The surface this binder covers is built from strands and loops, with a short stretch of helix, and it mixes leucine and methionine side chains with arginines and glutamates. It belongs to a Hedgehog/Intein (Hint) domain-containing protein from Paracoccus.

Target sequence: MILTEAGEMPVERLVPGTRVMTRDNGLQELRWTGSRVVDAAMLDQNPNLRPIRIAAGALGNGLPRRELIVSPQHRVLVRSRIAQKMFGAAEVLVAAKQLLQIDGIDIATDLESVEYFHFLFDRHEIVLSEGAETESLYTGPEALKAVGPAACEEIFAIFPELRDMPKDHAPQGARLLASGRQGRKLAVRHAQHQKALVQ

Starting design, an 85-residue minibinder: HDRDRDRDRDLIDRDRLREKGYLMPRQANFYRFLLEMARKGNEAAFRYIVDHVRYAYNPRILKRLLVRLARENGLNEAADRLARQ

The two are predicted to dock like this:
């Protein structure tokens, strides 16, 4: 459930034009939505596509209010003193797969198929999903590859400048995007010190 | 507990406005939008405000600041609701 102008809305109901509450920029209009089904055969062939389950409360302070099932690359916001010490920024975005050392964050192996939803604003935004702060689609080269060629062409029709973006150019993120190594290190430190990911 | 860490000074500097009676501008905008949504009948937005106050570092101070923010923006019914929390 994503917080919108009309209240909480299931992610599958989000369409272009939906006004979604964002952490930094108030209500913002979705510019694009898409989804990808990953069936059992694809999960068997590509175990790294298996979703991450974030149990209720696993982020700390009662968050998320209900469990989240997200793609491994989907980033959640970490707000902590440990993040401040490691990155010089109290708030960083960390891919869910990097948080597996945290109690209550696990690979979901009980799902036979999964549908991953993506939603895009004019800029990279942080939205409220079951009270947890999570990212919108970040239009880096890897994410554009992951949505597939048809979805990419839809996105390029809306944002033609992304088509010609150099492969080593990174769009501005809503927060610092932790690298995989640093994200895992952050998760280990939180686990060792038993400190909530969201403070 | 551990309140004397050197890194806490940098966090305190960014949060000092909150502890001294002010919200940071980005935080004020965030809460203003939530309060306006709540005024329009968005109960999920109000629930998020209450939850954020409950788990805040200084819940009493944040609640007071948000009630003030609501009144400053003409959102008196939302302010009254929040004050009763």
């Amino acid at each position: 459930m994503i917080l919108t102008e009309a209240g909480e809305m299931p992610v599958e109901r989000l369409v272009p034009g939906t006004r979604v509450m964002t952490r930094d920029n108030g209500l913002q209009e979705l510019r694009w939505t898409g989804s990808r089904v990953v069936d059992a055969a694809m999960l068997d062939q590509n175990p790294n596509l298996r979703p991450i389950r974030i149990a209720a409360g696993a982020l700390g302070n009662g968050l998320p209010r209900r469990e989240l099932i997200v793609s491994p690359q989907h980033r959640v916001l970490v707000r902590s003193r440990i993040a401040q010490k490691m990155f010089g920024a109290a708030e960083v975005l960390v891919a869910a797969k990097q948080l597996l050392q945290i109690d209550g964050i696990d690979i979901a192996t009980d799902l036979e198929s999964v549908e991953y939803f993506h939603f895009l604003f004019d800029r990279h935004e942080i939205v409220l999903s079951e009270g947890a702060e999570t990212e919108s689609l970040y239009t880096g080269p890897e994410a554009l590859k992951a949505v597939g060629p048809a979805a990419c062409e839809e996105i390029f029709a809306i944002f033609p400048e992304l088509r010609d973006m150099p492969k080593d150019h990174a769009p501005q993120g809503a927060r610092l995007l932790a690298s995989g190594r640093q994200g895992r290190k952050l998760a280990v430190r939180h686990a060792q010190h038993q400190k909530a990911l969201v403070q | 507990h551990d309140r004397d860490r050197d890194r806490d000074r940098d966090l305190i500097d960014r949060d000092r406005l909150r502890e001294k009676g002010y919200l940071m501008p980005r935080q004020a905008n965030f809460y203003r939008f939530l309060l306006e949504m709540a005024r329009k009948g968005n109960e999920a937005a109000f629930r998020y405000i209450v939850d954020h106050v409950r788990y805040a570092y200084n819940p009493r101070i944040l609640k007071r600041l948000l009630v003030r923010l609501a009144r400053e923006n003409g959102l008196n019914e939302a302010a009254d609701r929040l004050a009763r929390q």

All structures and binding outcomes here are computer predictions, not measurements. Each trial mutates the running best and is compared with it.

What does F33T do in the binder's second helix? Computed binding goes up, and this becomes the running best. Phe33 lay against the target's Met21 and Gly26, whereas threonine touches Met21 and Leu27. The binder also shifts, bringing its Ile12 against target Arg81, so the smaller side chain may let it settle more comfortably.

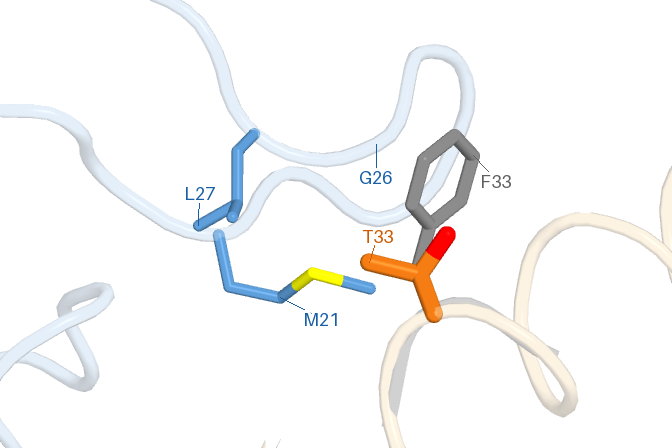
F33T, with the old side chain gray, the new one orange, and target Met21, Gly26 and Leu27 blue. Here and below, any dashes link polar atoms that lie close in one sampled model; a bond that most other predictions lack is treated as absent in the text.

How does L34A+R47K+Y48F fare, across the second and third helices? Predicted affinity falls sharply. Binder Leu34 rested on target Met21, Arg47 formed a salt bridge with target Glu8, and Tyr48 leaned on target Leu128. The variant has no reliable bound arrangement, so the loss cannot be traced to one mutation.

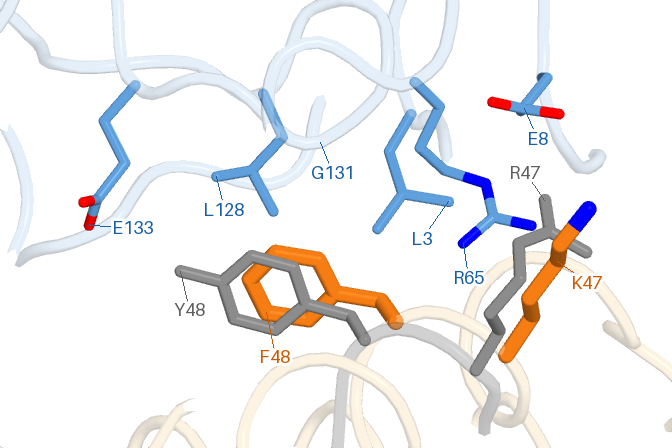
Y48F and R47K, with target residues including Glu8, Arg65 and Leu128.

What about L34Y alone? It is predicted to weaken binding greatly. Leucine offered target Met21 a compact hydrophobic partner. A longer ring with a polar hydroxyl may not fit there, though the new complex is too uncertain to show a clash.

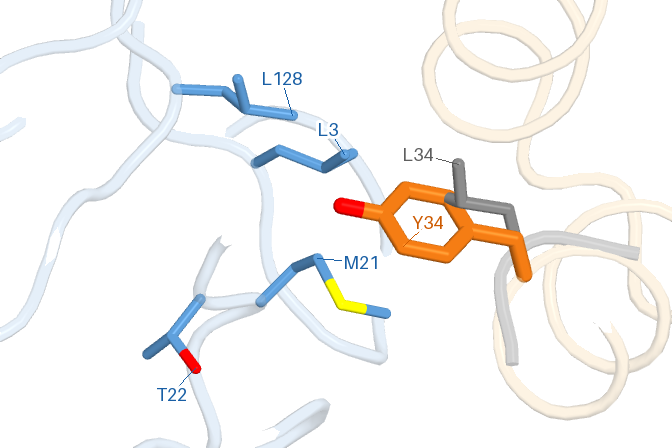
L34Y beside target Leu3, Met21, Thr22 and Leu128.

And I12Y+L34W+Y55T, one mutation in each of three helices? Computed binding goes far down. The original side chains touched the target's Arg81, Met21 and Asn61, respectively, and the binder can no longer be placed with confidence. Bulk at position 34 is a suspect, given the tyrosine result, but the other mutations may contribute.

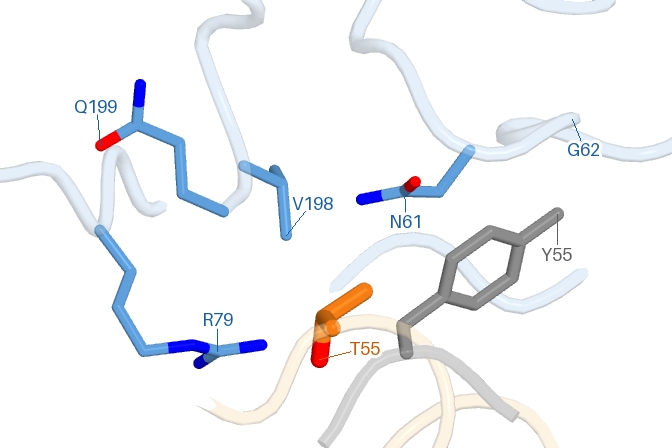
Y55T, with target residues including Asn61, Gly62 and Arg79.

What follows from I12D+F30R+M37F, in the first two helices? The set is predicted to be strongly deleterious. Binder Ile12 met target Arg81, Phe30 covered target Met21 and Arg23, and Met37 nestled among target Leu3, Met21 and Leu27. Replacing two hydrophobic side chains with charges is plausibly costly, but no dependable structure emerges to confirm it.

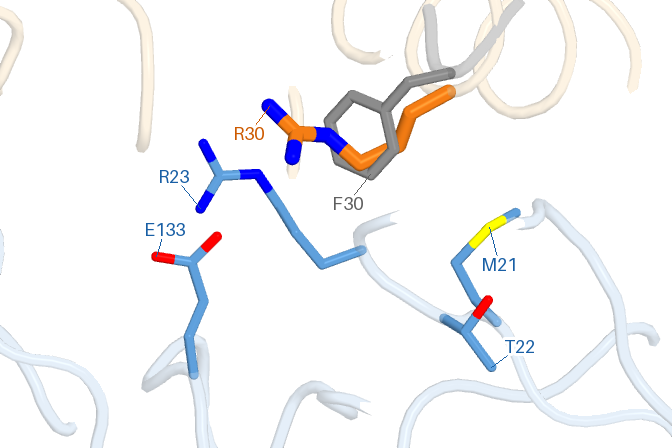
F30R near target Met21, Thr22, Arg23 and Glu133.

Where does Q27D, in the second helix, take the design? Predicted affinity rises sharply, and Asp27 joins Thr33 in the running best. Glutamine had no lasting partner, while aspartate forms a salt bridge with target Arg23. That charge pairing likely explains the gain, which comes even though the binder shifts and brings its Arg14 near the like-charged target Arg79.

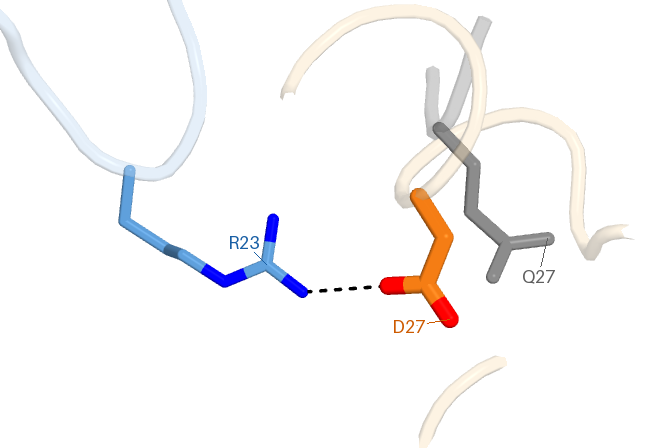
Q27D and target Arg23.

What happens with R26L+T33M+R47F? Computed binding drops steeply. Binder position 26 escapes the like charge of target Arg175, but the leucine only grazes the surface. Met33 keeps threonine's contact with target Met21 and adds Gly26. Phe47 finds no stable partner, giving up the salt bridge to target Glu8. Elsewhere, binder Ile12 leaves target Arg81, and Tyr48 leaves target Leu3. The lost bridge may matter, but this trial cannot isolate it.

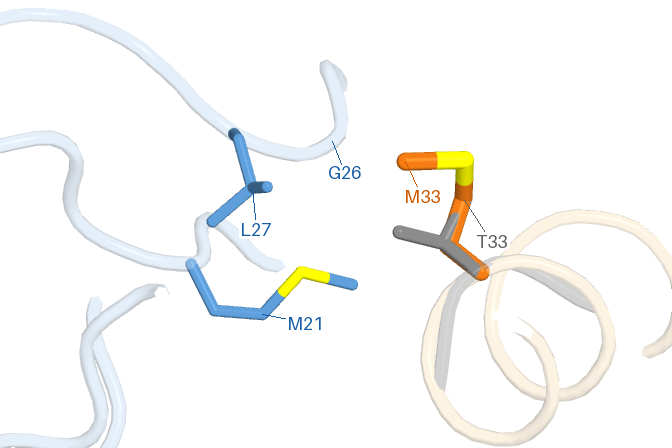
T33M among target Met21, Gly26 and Leu27.

How about D2K+I12L+H52Q, in the opening loop and the first and third helices? Together they are predicted to strengthen binding, and all three are carried forward. Binder position 2 still has no steady contact, Leu12 only brushes target Arg81 where isoleucine sat against it, and Gln52 just reaches target Leu63 where histidine had no partner. Binder Tyr48 even loses its contact with target Leu3 and its hydrogen bonds to target Glu8 and Gly131. The contacts do not explain this gain.

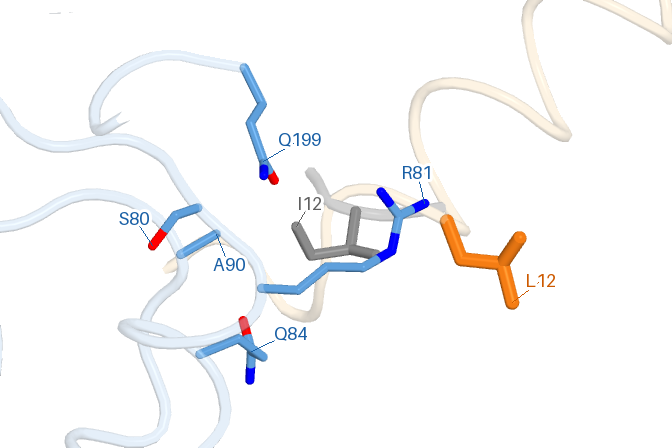
I12L, with target residues including Ser80, Arg81 and Gln84.

What is the effect of D8N, in the opening loop? It is predicted to be neutral, so the running best keeps Asp8. That aspartate sat against target Glu91, acid beside acid, while asparagine makes no lasting contact. Relief from repulsion may offset the lost packing, or neither may matter much.

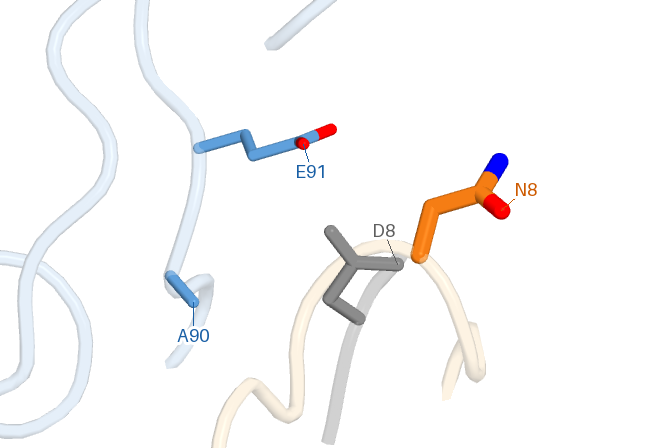
D8N with target Ala90 and Glu91.

What comes of D27S+L34F+R47L? Predicted affinity falls a long way, and no trustworthy complex emerges. The mutations remove the side chains that bridged to target Arg23 and Glu8, and put a ring where leucine met target Met21. Any of these could be costly.

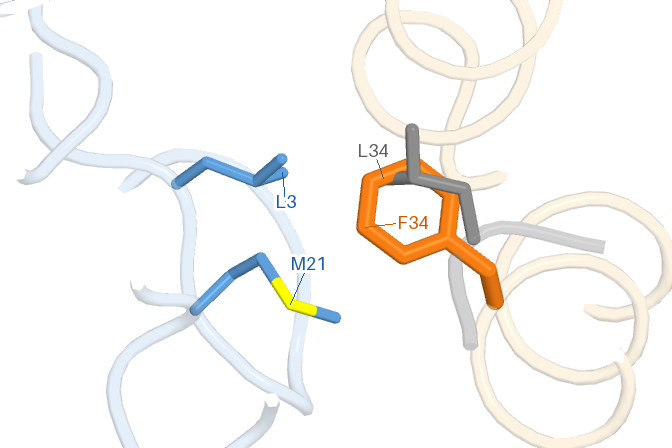
L34F next to target Leu3 and Met21.

How does the design respond to N42R, in the loop between the second and third helices? Computed binding goes down. Asn42 hydrogen-bonded to the backbone of target Thr4 and Glu5. Arginine keeps the Glu5 bond and touches target Ala6, but the Thr4 bond goes, and binder Met37 slips off target Met21. The short amide seems better matched to this stretch of backbone.

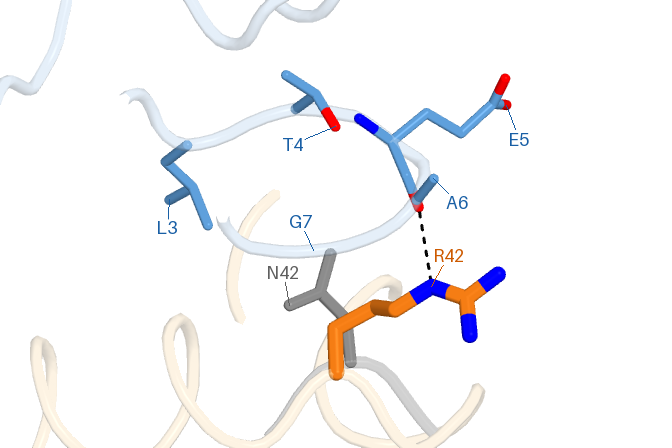
N42R alongside target Leu3 through Gly7.

What does M37L change, in the second helix? Predicted affinity holds about level, and Met37 stays. Leucine keeps the contact with target Leu27 and trades Leu3 and Met21 for Glu5, suggesting that this position tolerates another aliphatic side chain of similar size.

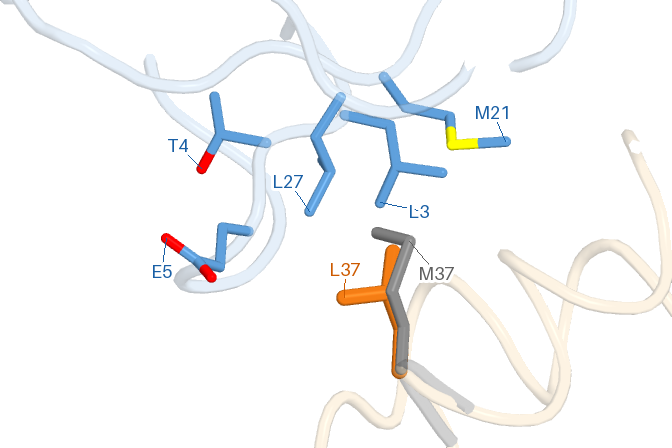
M37L, with target residues including Leu3, Glu5, Met21 and Leu27.

And F30R by itself? It is predicted to be highly deleterious. The binder's phenylalanine spanned target Met21, Arg23 and Leu128. Arginine keeps only Arg23, placing positive against positive, and binder Asp27 loses its salt bridge to that residue. The mutation probably costs both hydrophobic cover and a neighboring charge pair.

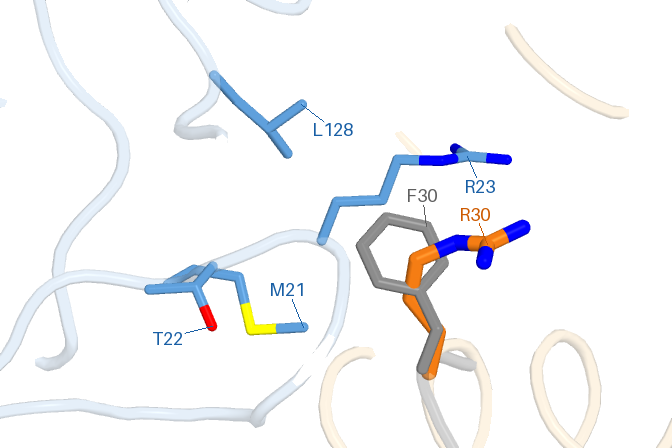
F30R with target Met21, Thr22, Arg23 and Leu128.

What should we expect from A44L, in the third helix? Computed binding goes down sharply. Ala44 sat against target Glu8, and leucine reaches target Leu3 as well. However, binder Arg47 loses its salt bridge to Glu8 and its packing against target Arg65. The extra bulk appears to disrupt more than it adds.

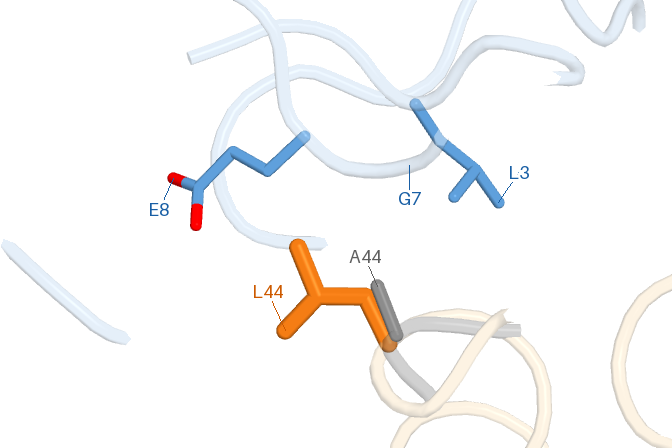
A44L beside target Leu3, Gly7 and Glu8.

How does R26F+M37F+Y55E turn out? It is predicted to weaken binding severely. Binder Arg26, although near target Arg23 and Arg175, had a salt bridge to target Glu91. Met37 lay on the target's hydrophobic strand residues, and Tyr55 on target Asn61 and Gly62. With no credible placement for the variant, the three effects cannot be separated.

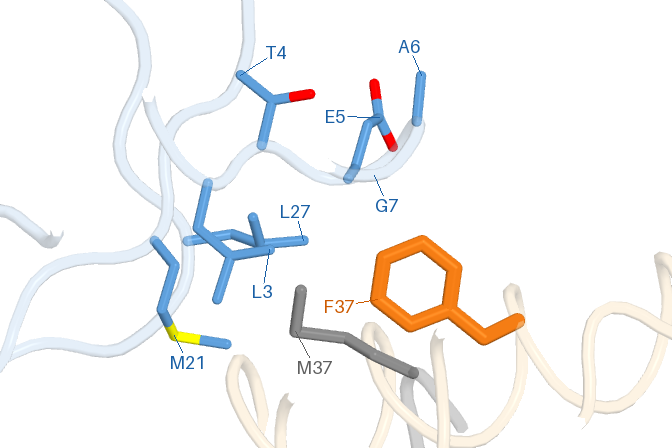
M37F, with target residues including Leu3, Met21 and Leu27.

What about D6L, in the opening loop? Computed binding is essentially unchanged, and the mutation is not kept. Neither aspartate nor leucine holds a steady contact with the target, which probably explains the indifference.

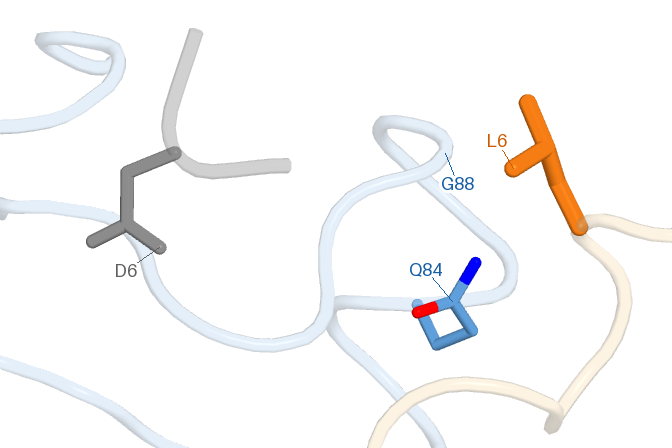
D6L, with the old binder laid onto the new pose, and target Gln84 and Gly88.

The best design overall carries D2K+I12L+Q27D+F33T+H52Q. Its interface is confidently modelled, and its predicted binding is far stronger than that of the start.

Final sequence: HKRDRDRDRDLLDRDRLREKGYLMPRDANFYRTLLEMARKGNEAAFRYIVDQVRYAYNPRILKRLLVRLARENGLNEAADRLARQ

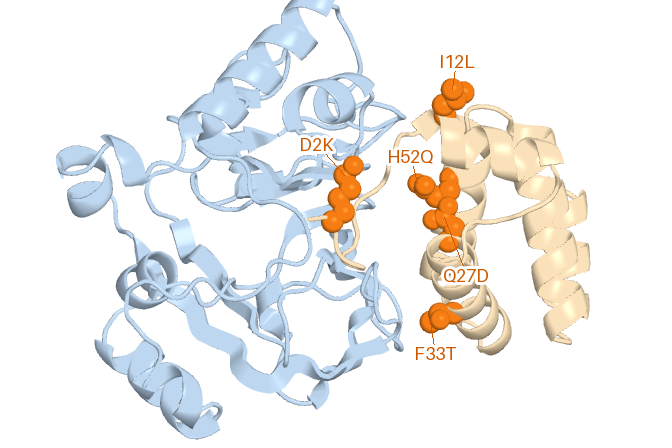
The whole final complex, with the target pale blue, the binder pale orange, and side chains that differ from the start as orange spheres.

So what does this target want from a binder? The predictions favor a second helix that covers target Met21 and its neighbors with phenylalanine at binder position 30, a small threonine at 33, leucine at 34, and methionine or leucine at 37. Beside that patch they favor binder Asp27 paired with target Arg23, and binder Asn42 bonded to the backbone of target Thr4 and Glu5. In the third helix, a small Ala44 seems to leave room for Arg47 to reach target Glu8. Binder Tyr48 and Tyr55 add packing, though they and Arg47 were never mutated alone.

The predictions argue against arginine at binder positions 30 and 42, tyrosine and probably other rings at 34, and a side chain as bulky as leucine at 44. The substitutions tried at loop positions 6 and 8 make little predicted difference.